Target, nicotinamide riboside kinase 1 from Endopterygota: MSVKWLIIGISGATCGGKTTLANKLKELFPSSVIINQDAYFLPVDDDRHVWIPELNHINFDTLTSLDMNKMYDDIMGIIADSTCTMKSLSKPKETEDLTSIELQTRIQDLLNEKNVNILIADGFCIYYHKPIEKLCNLKYFATLNRDECYKRRTMRVYEPPDCPGYFEHCVWPEYLRQLEDVQNNVENVHYFSEFTEDPVKIVLDDLAQVLECVE

Starting minibinder, 67 residues: MEERVEISEEERRERRRQVEALLASGKFSENQRKMQHFAYQVFSEPTVPYHSYRLARMLLERFLKRL

The predicted pose of the binder on its target:
């Protein structure tokens, strides 16, 4: 029996908790595979990079900085075009207050029963690449307010380091542009914010529901 | 405001020579040559911002591997 792949997309603001969420899901389901968009940045000397004249610096926070075809090919190499088939929508499940531990056990049982593996595509702009976006069975987007995003960004080390004005010219405008695109053009996205109490449990609830529908 | 780097005259001279070799090679696109000119300008100054120095060094390291 061949393995089927359920694909979870996690996108959103830099420093918005995407990778933390992906890593926690991997801890709960160790057979999962994470494909991180950060591994696909073009080398700095690539002639596709867009320079920002005002900064005399490369804009790394846009799609032109990334080899998205390679990311897609790597995903396809893992899943071998074996995606899950879902039943038609059934009646909504009644709300149950399952704990995260109960959900984890239920999900693992479903993964084993239905021979499903999870692939997590994690990246700040993965939904811009429509072939990847359409592969995603579950989609999440982490929002973050500007001041918190700036604060968290300044606590991290980047290479090359951010130049003065980089946040204002690249990080924040590119995030806003992506948020708008996702809101207008990407269906079935669950949004998180810095005030979301338990993003992991929300994903576990969704995952259990979707897995019940896998044929 | 931001961290700056003093670049020795010896390093500046060597890095500019490296850029001149890259530009003379004829191997690079117009956009890549603009990147090489950026690196040249960084290494034309005795003191530059750290972020500029790091980017110029990263660019040169990559381009030199292509010669």
């Amino acid at each position: 029996m061949s393995v089927k792949w359920l694909i979870i997309g996690i996108s959103g603001a830099t420093c918005g908790g995407k990778t933390t969420l992906a890593n926690k899901l991997k801890e709960l389901f160790p057979s999962s595979v994470i494909i991180n968009q950060d591994a696909y940045f073009l080398p700095v000397d690539d002639d596709r990079h867009v320079w920002i004249p005002e900064l005399n610096h490369i804009n790394f926070d846009t799609l032109t900085s990334l080899d998205m075809n390679k990311m897609y090919d790597d995903i396809m190499g893992i899943i071998a075009d074996s995606t899950c088939t879902m039943k038609s929508l059934s009646k909504p499940k009644e709300t149950e207050d399952l704990t995260s531990i109960e959900l984890q056990t239920r999900i693992q049982d479903l993964l084993n029963e239905k021979n499903v593996n999870i692939l997590i595509a994690d990246g700040f702009c993965i939904y811009y690449h429509k072939p990847i976006e359409k592969l995603c069975n579950l989609k999440y987007f982490a929002t973050l307010n500007r001041d918190e995003c700036y604060k968290r960004r300044t606590m991290r080390v980047y290479e090359p380091p951010d130049c003065p004005g980089y946040f204002e010219h690249c990080v924040w405008p590119e995030y806003l542009r992506q948020l708008e695109d996702v809101q207008n053009n990407v269906e079935n996205v669950h949004y998180f914010s810095e005030f979301t109490e338990d993003p992991v449990k929300i994903v576990l609830d969704d995952l259990a529901q979707v897995l019940e529908c896998v044929e | 405001m931001e961290e700056r780097v003093e670049i020795s005259e010896e390093e500046r001279r060597e890095r500019r020579r490296q850029v001149e070799a890259l530009l003379a090679s004829g191997k690079f696109s117009e956009n890549q040559r603009k990147m090489q000119h950026f690196a040249y300008q960084v290494f034309s100054e005795p003191t530059v911002p750290y972020h500029s120095y790091r980017l110029a060094r990263m660019l040169l390291e990559r381009f030199l591997k292509r010669l």

The site consists mostly of target loops. One stretch carries Val44, the acidic Asp45 and Asp47, and Trp51; another, rich in proline, runs from Glu159 to Pro164. The binder meets them mainly with helices 2 and 3. All structures and outcomes here are computed predictions, untested by experiment.

## Mutant 1: positions 2 and 58

The binder substitutions are glutamate 2 to arginine and methionine 58 to glycine. Glu2, in a loop, touches target Pro164, while Met58 in helix 3 lies against Val44, Glu159 and Pro160. The pair is expected to weaken the complex greatly. Arg2 has no lasting contact and Gly58 only grazes Val44. Lost methionine packing is a likely cause, though neither change is tested alone.

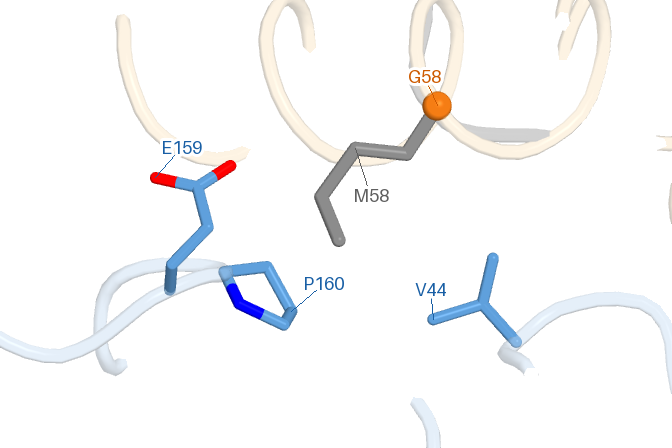
Methionine 58 to glycine, with the old side chain gray, the new orange, and target Val44, Glu159 and Pro160 blue. These views use one predicted model apiece and draw its polar contacts as dashes; some don't hold up in repeat predictions, and the text doesn't count them.

## Mutant 2: positions 29 and 50

This mutant changes serine 29 to glutamate and tyrosine 50 to histidine. Loop residue Ser29 hydrogen-bonds to target Asp47, and Tyr50 in helix 3 rests on Pro161. The predicted consequence is much weaker binding. The binder cannot be placed reliably, so its new contacts are unknown. Repulsion between Glu29 and target Asp47 may contribute.

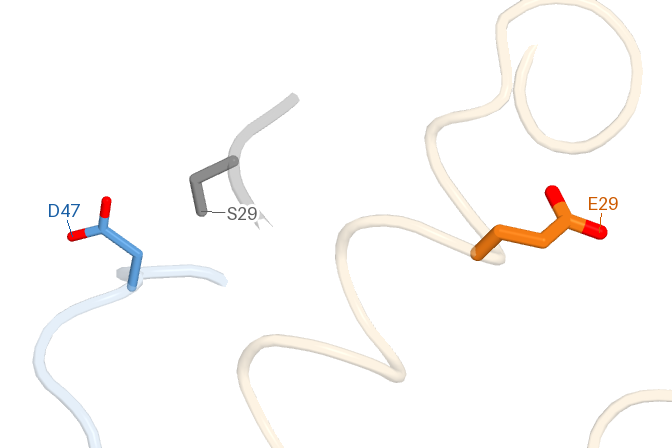
Serine 29 to glutamate, overlaid on the earlier pose beside target Asp47.

## Mutant 3: position 15

Arginine 15 to tyrosine alters a helix 1 residue with no stable target contact. With this substitution, the predicted affinity rises, and the mutant becomes the running best. Tyr15 also stays off the target, while binder Glu2 loses target Pro164 and binder Leu59 loses Asp45. The contacts do not explain the gain.

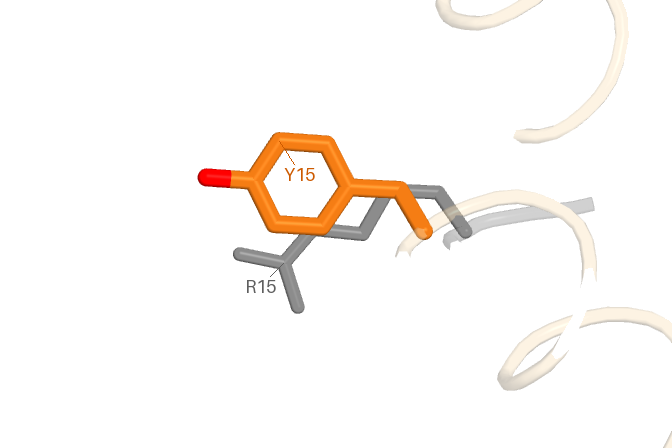
Arginine 15 to tyrosine, with no target residue near enough to draw.

## Mutant 4: position 62

Arginine 62 to histidine replaces a helix 3 residue that touches target Pro43 and forms a salt bridge with Asp45. For this variant, the computed affinity holds roughly steady, and the running best keeps arginine. His62 lies against target Val44 and Asp45. Binder Leu59 and Arg66 add packing against Asp45, perhaps offsetting the lost bridge.

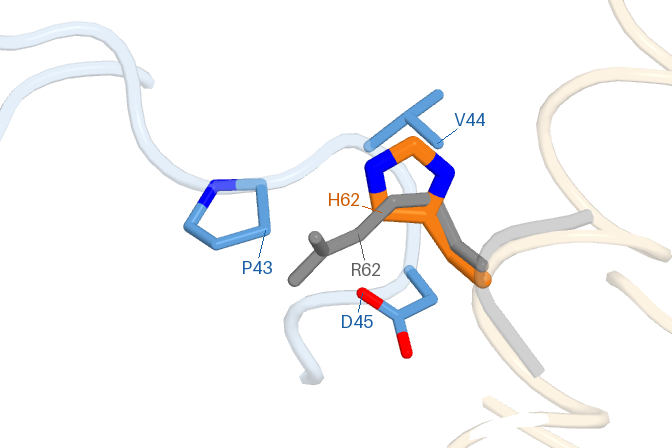
Arginine 62 to histidine beside target Pro43, Val44 and Asp45.

## Mutant 5: position 51

Histidine 51 to tryptophan enlarges a helix 3 residue that meets target Pro161, Cys163 and Pro164. As modeled, it appears to enhance binding, and it joins the running best. Binder Trp51 keeps those partners and adds target Asn56 and His57. The larger ring probably helps by spanning both stretches of the site.

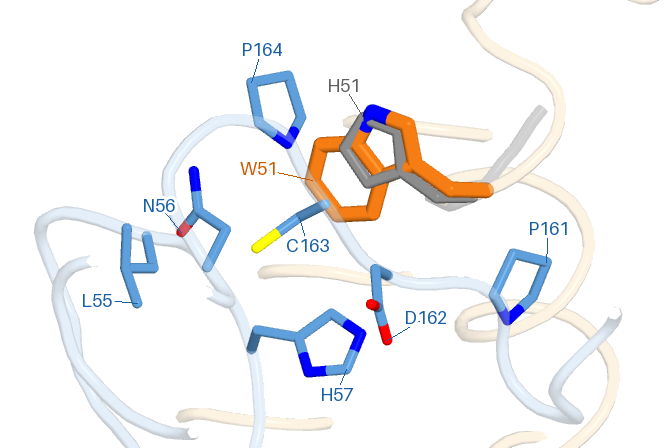
Histidine 51 to tryptophan among target Asn56, His57, Pro161, Cys163 and Pro164.

## Mutant 6: position 31

Asparagine 31 to leucine replaces a helix 2 amide that hydrogen-bonds to the target backbone at Asp47 and His49. This is expected to weaken the complex severely. No reliable binding arrangement emerges. Leucine is similar in size, but its side chain cannot form hydrogen bonds, which suggests that these help anchor the binder.

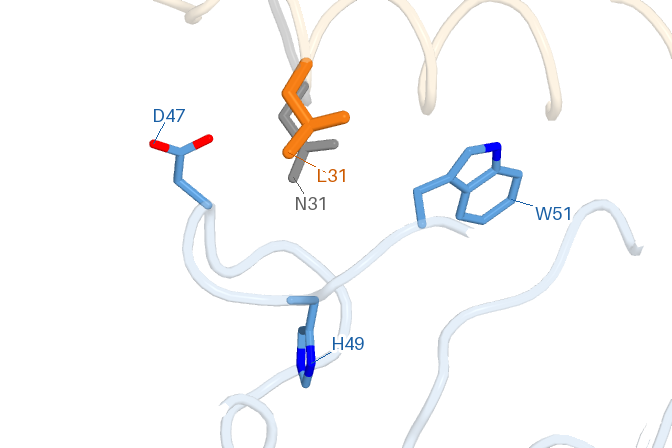
Asparagine 31 to leucine, overlaid on the earlier pose near target Asp47, His49 and Trp51.

## Mutant 7: position 50

Tyrosine 50 to glutamate exchanges the ring resting on target Pro161 for an acid. The modeled consequence is weaker binding. Glu50 finds no steady partner. Aromatic rings stack well against proline, so losing that contact probably matters, and target Glu159 may also repel the new charge.

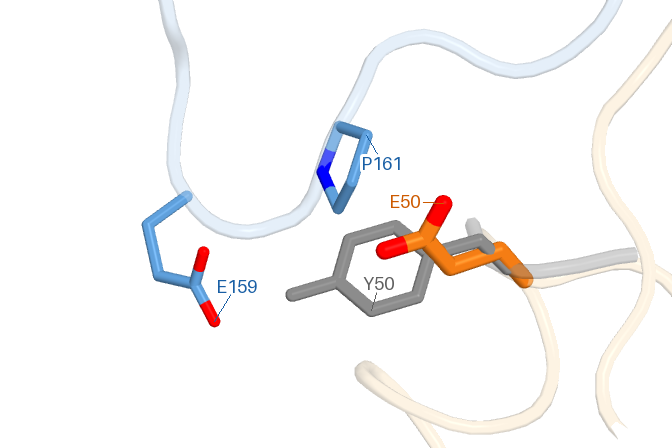
Tyrosine 50 to glutamate near target Glu159 and Pro161.

## Mutant 8: position 58

Methionine 58 to glutamine puts an amide where the binder touches target Val44, Glu159 and Pro160. With it, the predicted affinity falls. Gln58 keeps Pro160 and hydrogen-bonds to Glu159 but loses Val44, which binder Leu55 now touches. The hydrogen bond seems a poor trade for nonpolar packing.

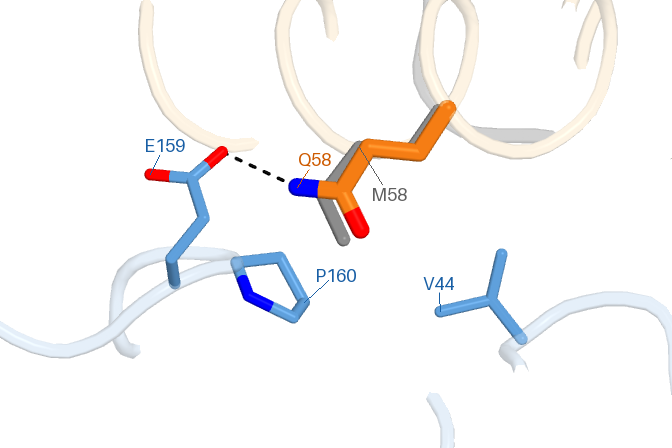
Methionine 58 to glutamine beside target Val44, Glu159 and Pro160.

## Mutant 9: position 58

Methionine 58 to lysine offers a positive charge to the same three target residues. For this variant, the computed affinity declines. Lys58 touches only Val44 and forms no salt bridge with Glu159. Despite the nearby acid, this spot apparently prefers a nonpolar side chain.

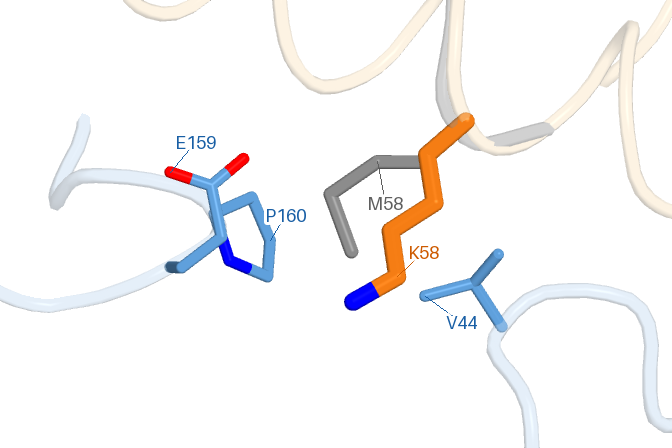
Methionine 58 to lysine beside target Val44, Glu159 and Pro160.

## Mutant 10: position 54

Arginine 54 to asparagine shortens a helix 3 residue that makes a salt bridge with target Glu159 and leans on Pro161. In the model, this appears to impair binding. Asn54 hydrogen-bonds to Glu159 and touches Pro160 and Pro161. A small polar group may offer these prolines too little to make up for the lost bridge.

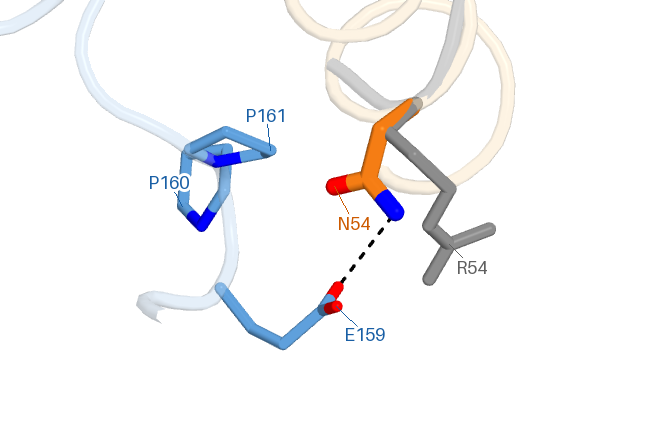
Arginine 54 to asparagine beside target Glu159, Pro160 and Pro161.

## Mutant 11: position 32

Glutamine 32 to arginine changes a helix 2 residue that hydrogen-bonds to the backbone of target Asp45 and touches Asp47. The substitution is expected to weaken the complex. Arg32 keeps both contacts and adds a salt bridge to Asp47, but binder Asn31 loses its bond to target His49. The bulkier residue may disturb the local fit, though the contacts give no clear explanation.

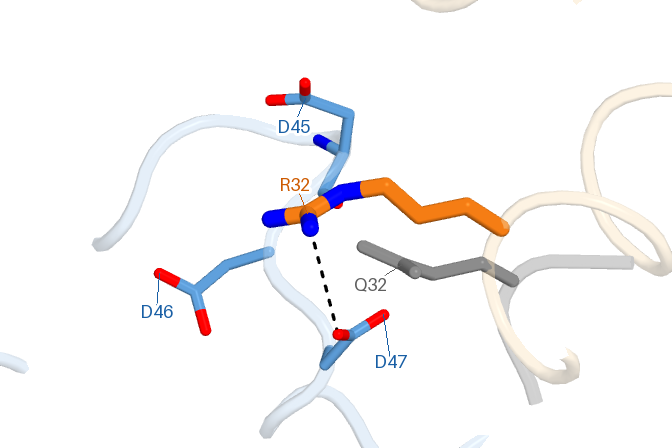
Glutamine 32 to arginine beside target Asp45, Asp46 and Asp47.

## Mutant 12: positions 51 and 55

Helix 3 receives tryptophan 51 to serine and leucine 55 to phenylalanine. Binder Trp51 covers target Asn56, His57, Pro161, Cys163 and Pro164; binder Leu55 meets target Trp51, His57 and Pro160. The predicted consequence is weaker binding. Ser51 keeps only Pro161, while Phe55 adds target Val44 and Ile58. Losing the tryptophan plausibly outweighs that extra packing, but phenylalanine's own effect is unknown.

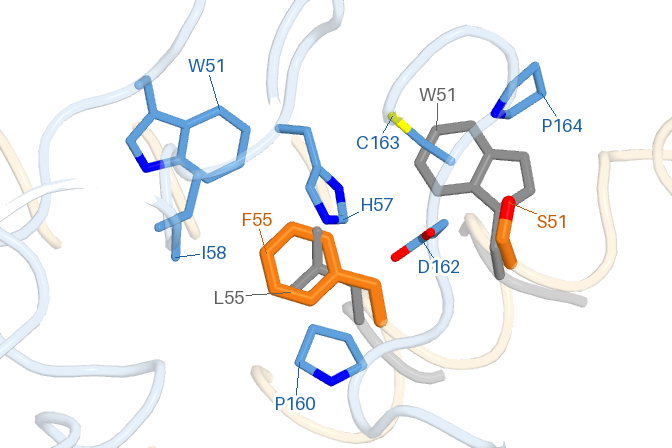
Tryptophan 51 to serine and leucine 55 to phenylalanine among target Trp51, His57, Ile58, Pro160 and Pro164.

## Mutant 13: positions 34 and 36

Lysine 34 to proline and glutamine 36 to methionine alter two helix 2 residues without lasting target contacts. With both, the predicted affinity rises, and they enter the running best. Pro34 just brushes target Trp51, and Met36 has no steady partner. Binder Arg66 gains a hydrogen bond to the target's Asp45 backbone, while binder Asn31 loses its bond to His49. The helix may settle differently, but neither substitution can be credited alone.

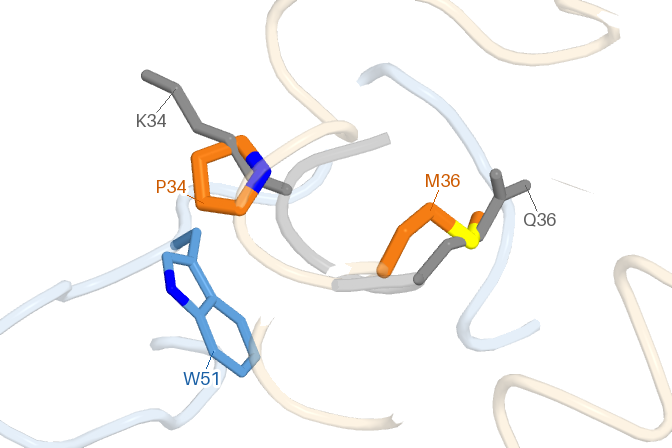
Lysine 34 to proline and glutamine 36 to methionine, with target Trp51.

## Mutant 14: position 35

Methionine 35 to threonine shortens a helix 2 residue that now lies against target Trp51 and Ile58. For this variant, the modeled affinity declines. Thr35 touches and hydrogen-bonds to that tryptophan but loses Ile58, suggesting that methionine's reach matters.

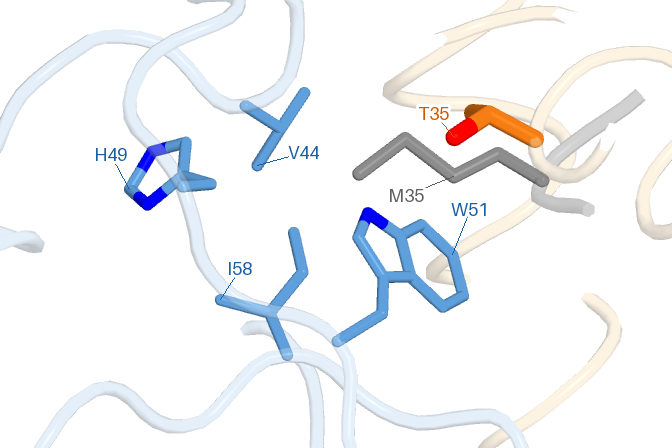
Methionine 35 to threonine among target Val44, His49, Trp51 and Ile58.

## Mutant 15: positions 29 and 35

This mutant combines serine 29 to tyrosine with methionine 35 to leucine. Ser29 hydrogen-bonds to target Asp47, and Met35 contacts target Trp51 and Ile58. As modeled, the pair appears to impair binding. Tyr29 rests on Asp47 without the hydrogen bond, and Leu35 reaches only the tryptophan. Either loss could be responsible.

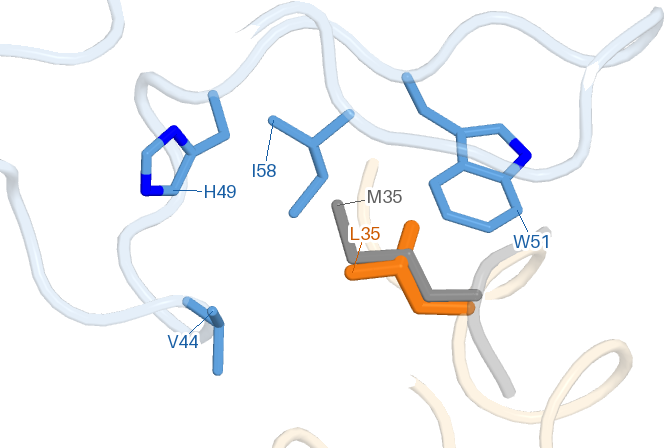
Methionine 35 to leucine among target Val44, His49, Trp51 and Ile58.

## Mutant 16: positions 58 and 63

Helix 3 receives methionine 58 to phenylalanine and phenylalanine 63 to lysine. Met58 sits among target Val44, Glu159 and Pro160, and Phe63 lies against Asp45. Together the substitutions are expected to weaken the complex sharply. The binder's placement becomes uncertain. A rigid ring may fit poorly at 58, or Phe63's packing may be missed.

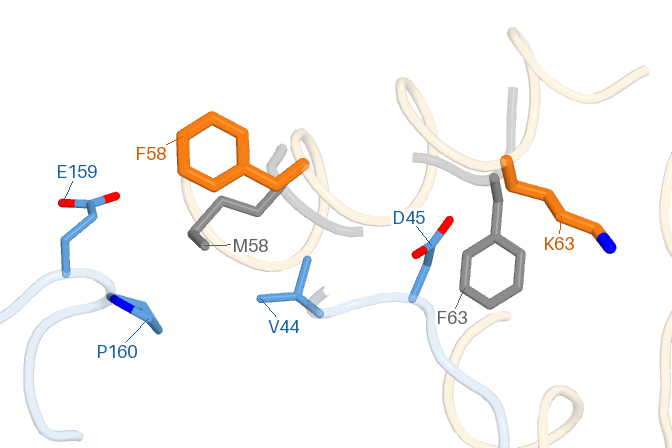
Methionine 58 to phenylalanine and phenylalanine 63 to lysine, with target Val44, Asp45, Glu159 and Pro160.

## Mutant 17: position 54

Arginine 54 to valine puts a small nonpolar residue where arginine pairs with target Glu159 and touches Pro161. The predicted consequence is roughly preserved binding, and the running best keeps arginine. Val54 nestles against Pro160 and Pro161. Given the asparagine result, nonpolar packing seems able to stand in for the salt bridge.

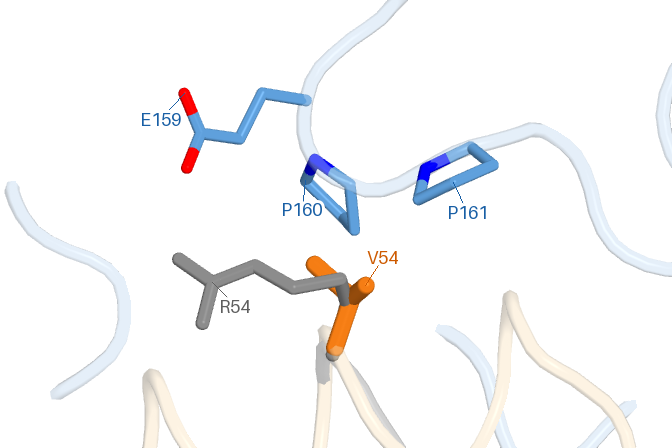
Arginine 54 to valine beside target Glu159, Pro160 and Pro161.

## The best design and what the target favors

Overall best design: MEERVEISEEERREYRRQVEALLASGKFSENQRPMMHFAYQVFSEPTVPYWSYRLARMLLERFLKRL

It carries arginine 15 to tyrosine, lysine 34 to proline, glutamine 36 to methionine and histidine 51 to tryptophan. It is predicted to bind far better than the start, with a confidently modeled interface.

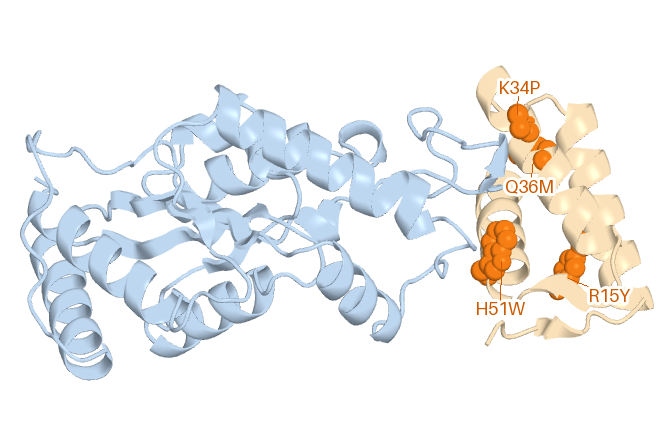
The final complex, with the target pale blue, the binder pale orange and side chains that differ from the start as orange spheres.

The predictions favor broad nonpolar coverage of the target's proline-rich loop, with binder tryptophan at 51, tyrosine at 50 and flexible methionine at 58. Binder position 54 accepts either arginine or valine. Methionine is also preferred at 35, where it reaches target Trp51 and Ile58, alongside packing from binder Phe38 and Leu55.

At the acidic loop, they favor compact hydrogen-bonding residues: binder Ser29, Asn31 and Gln32. Binder Arg62, Phe63 and Arg66 surround target Asp45, with histidine tolerated at 62. They disfavor leucine at 31, an acid at 50, asparagine at 54, shorter side chains at 35 and polar ones at 58. An added hydrogen bond or salt bridge, as with Gln58 or Arg32, is no assurance of better predicted binding.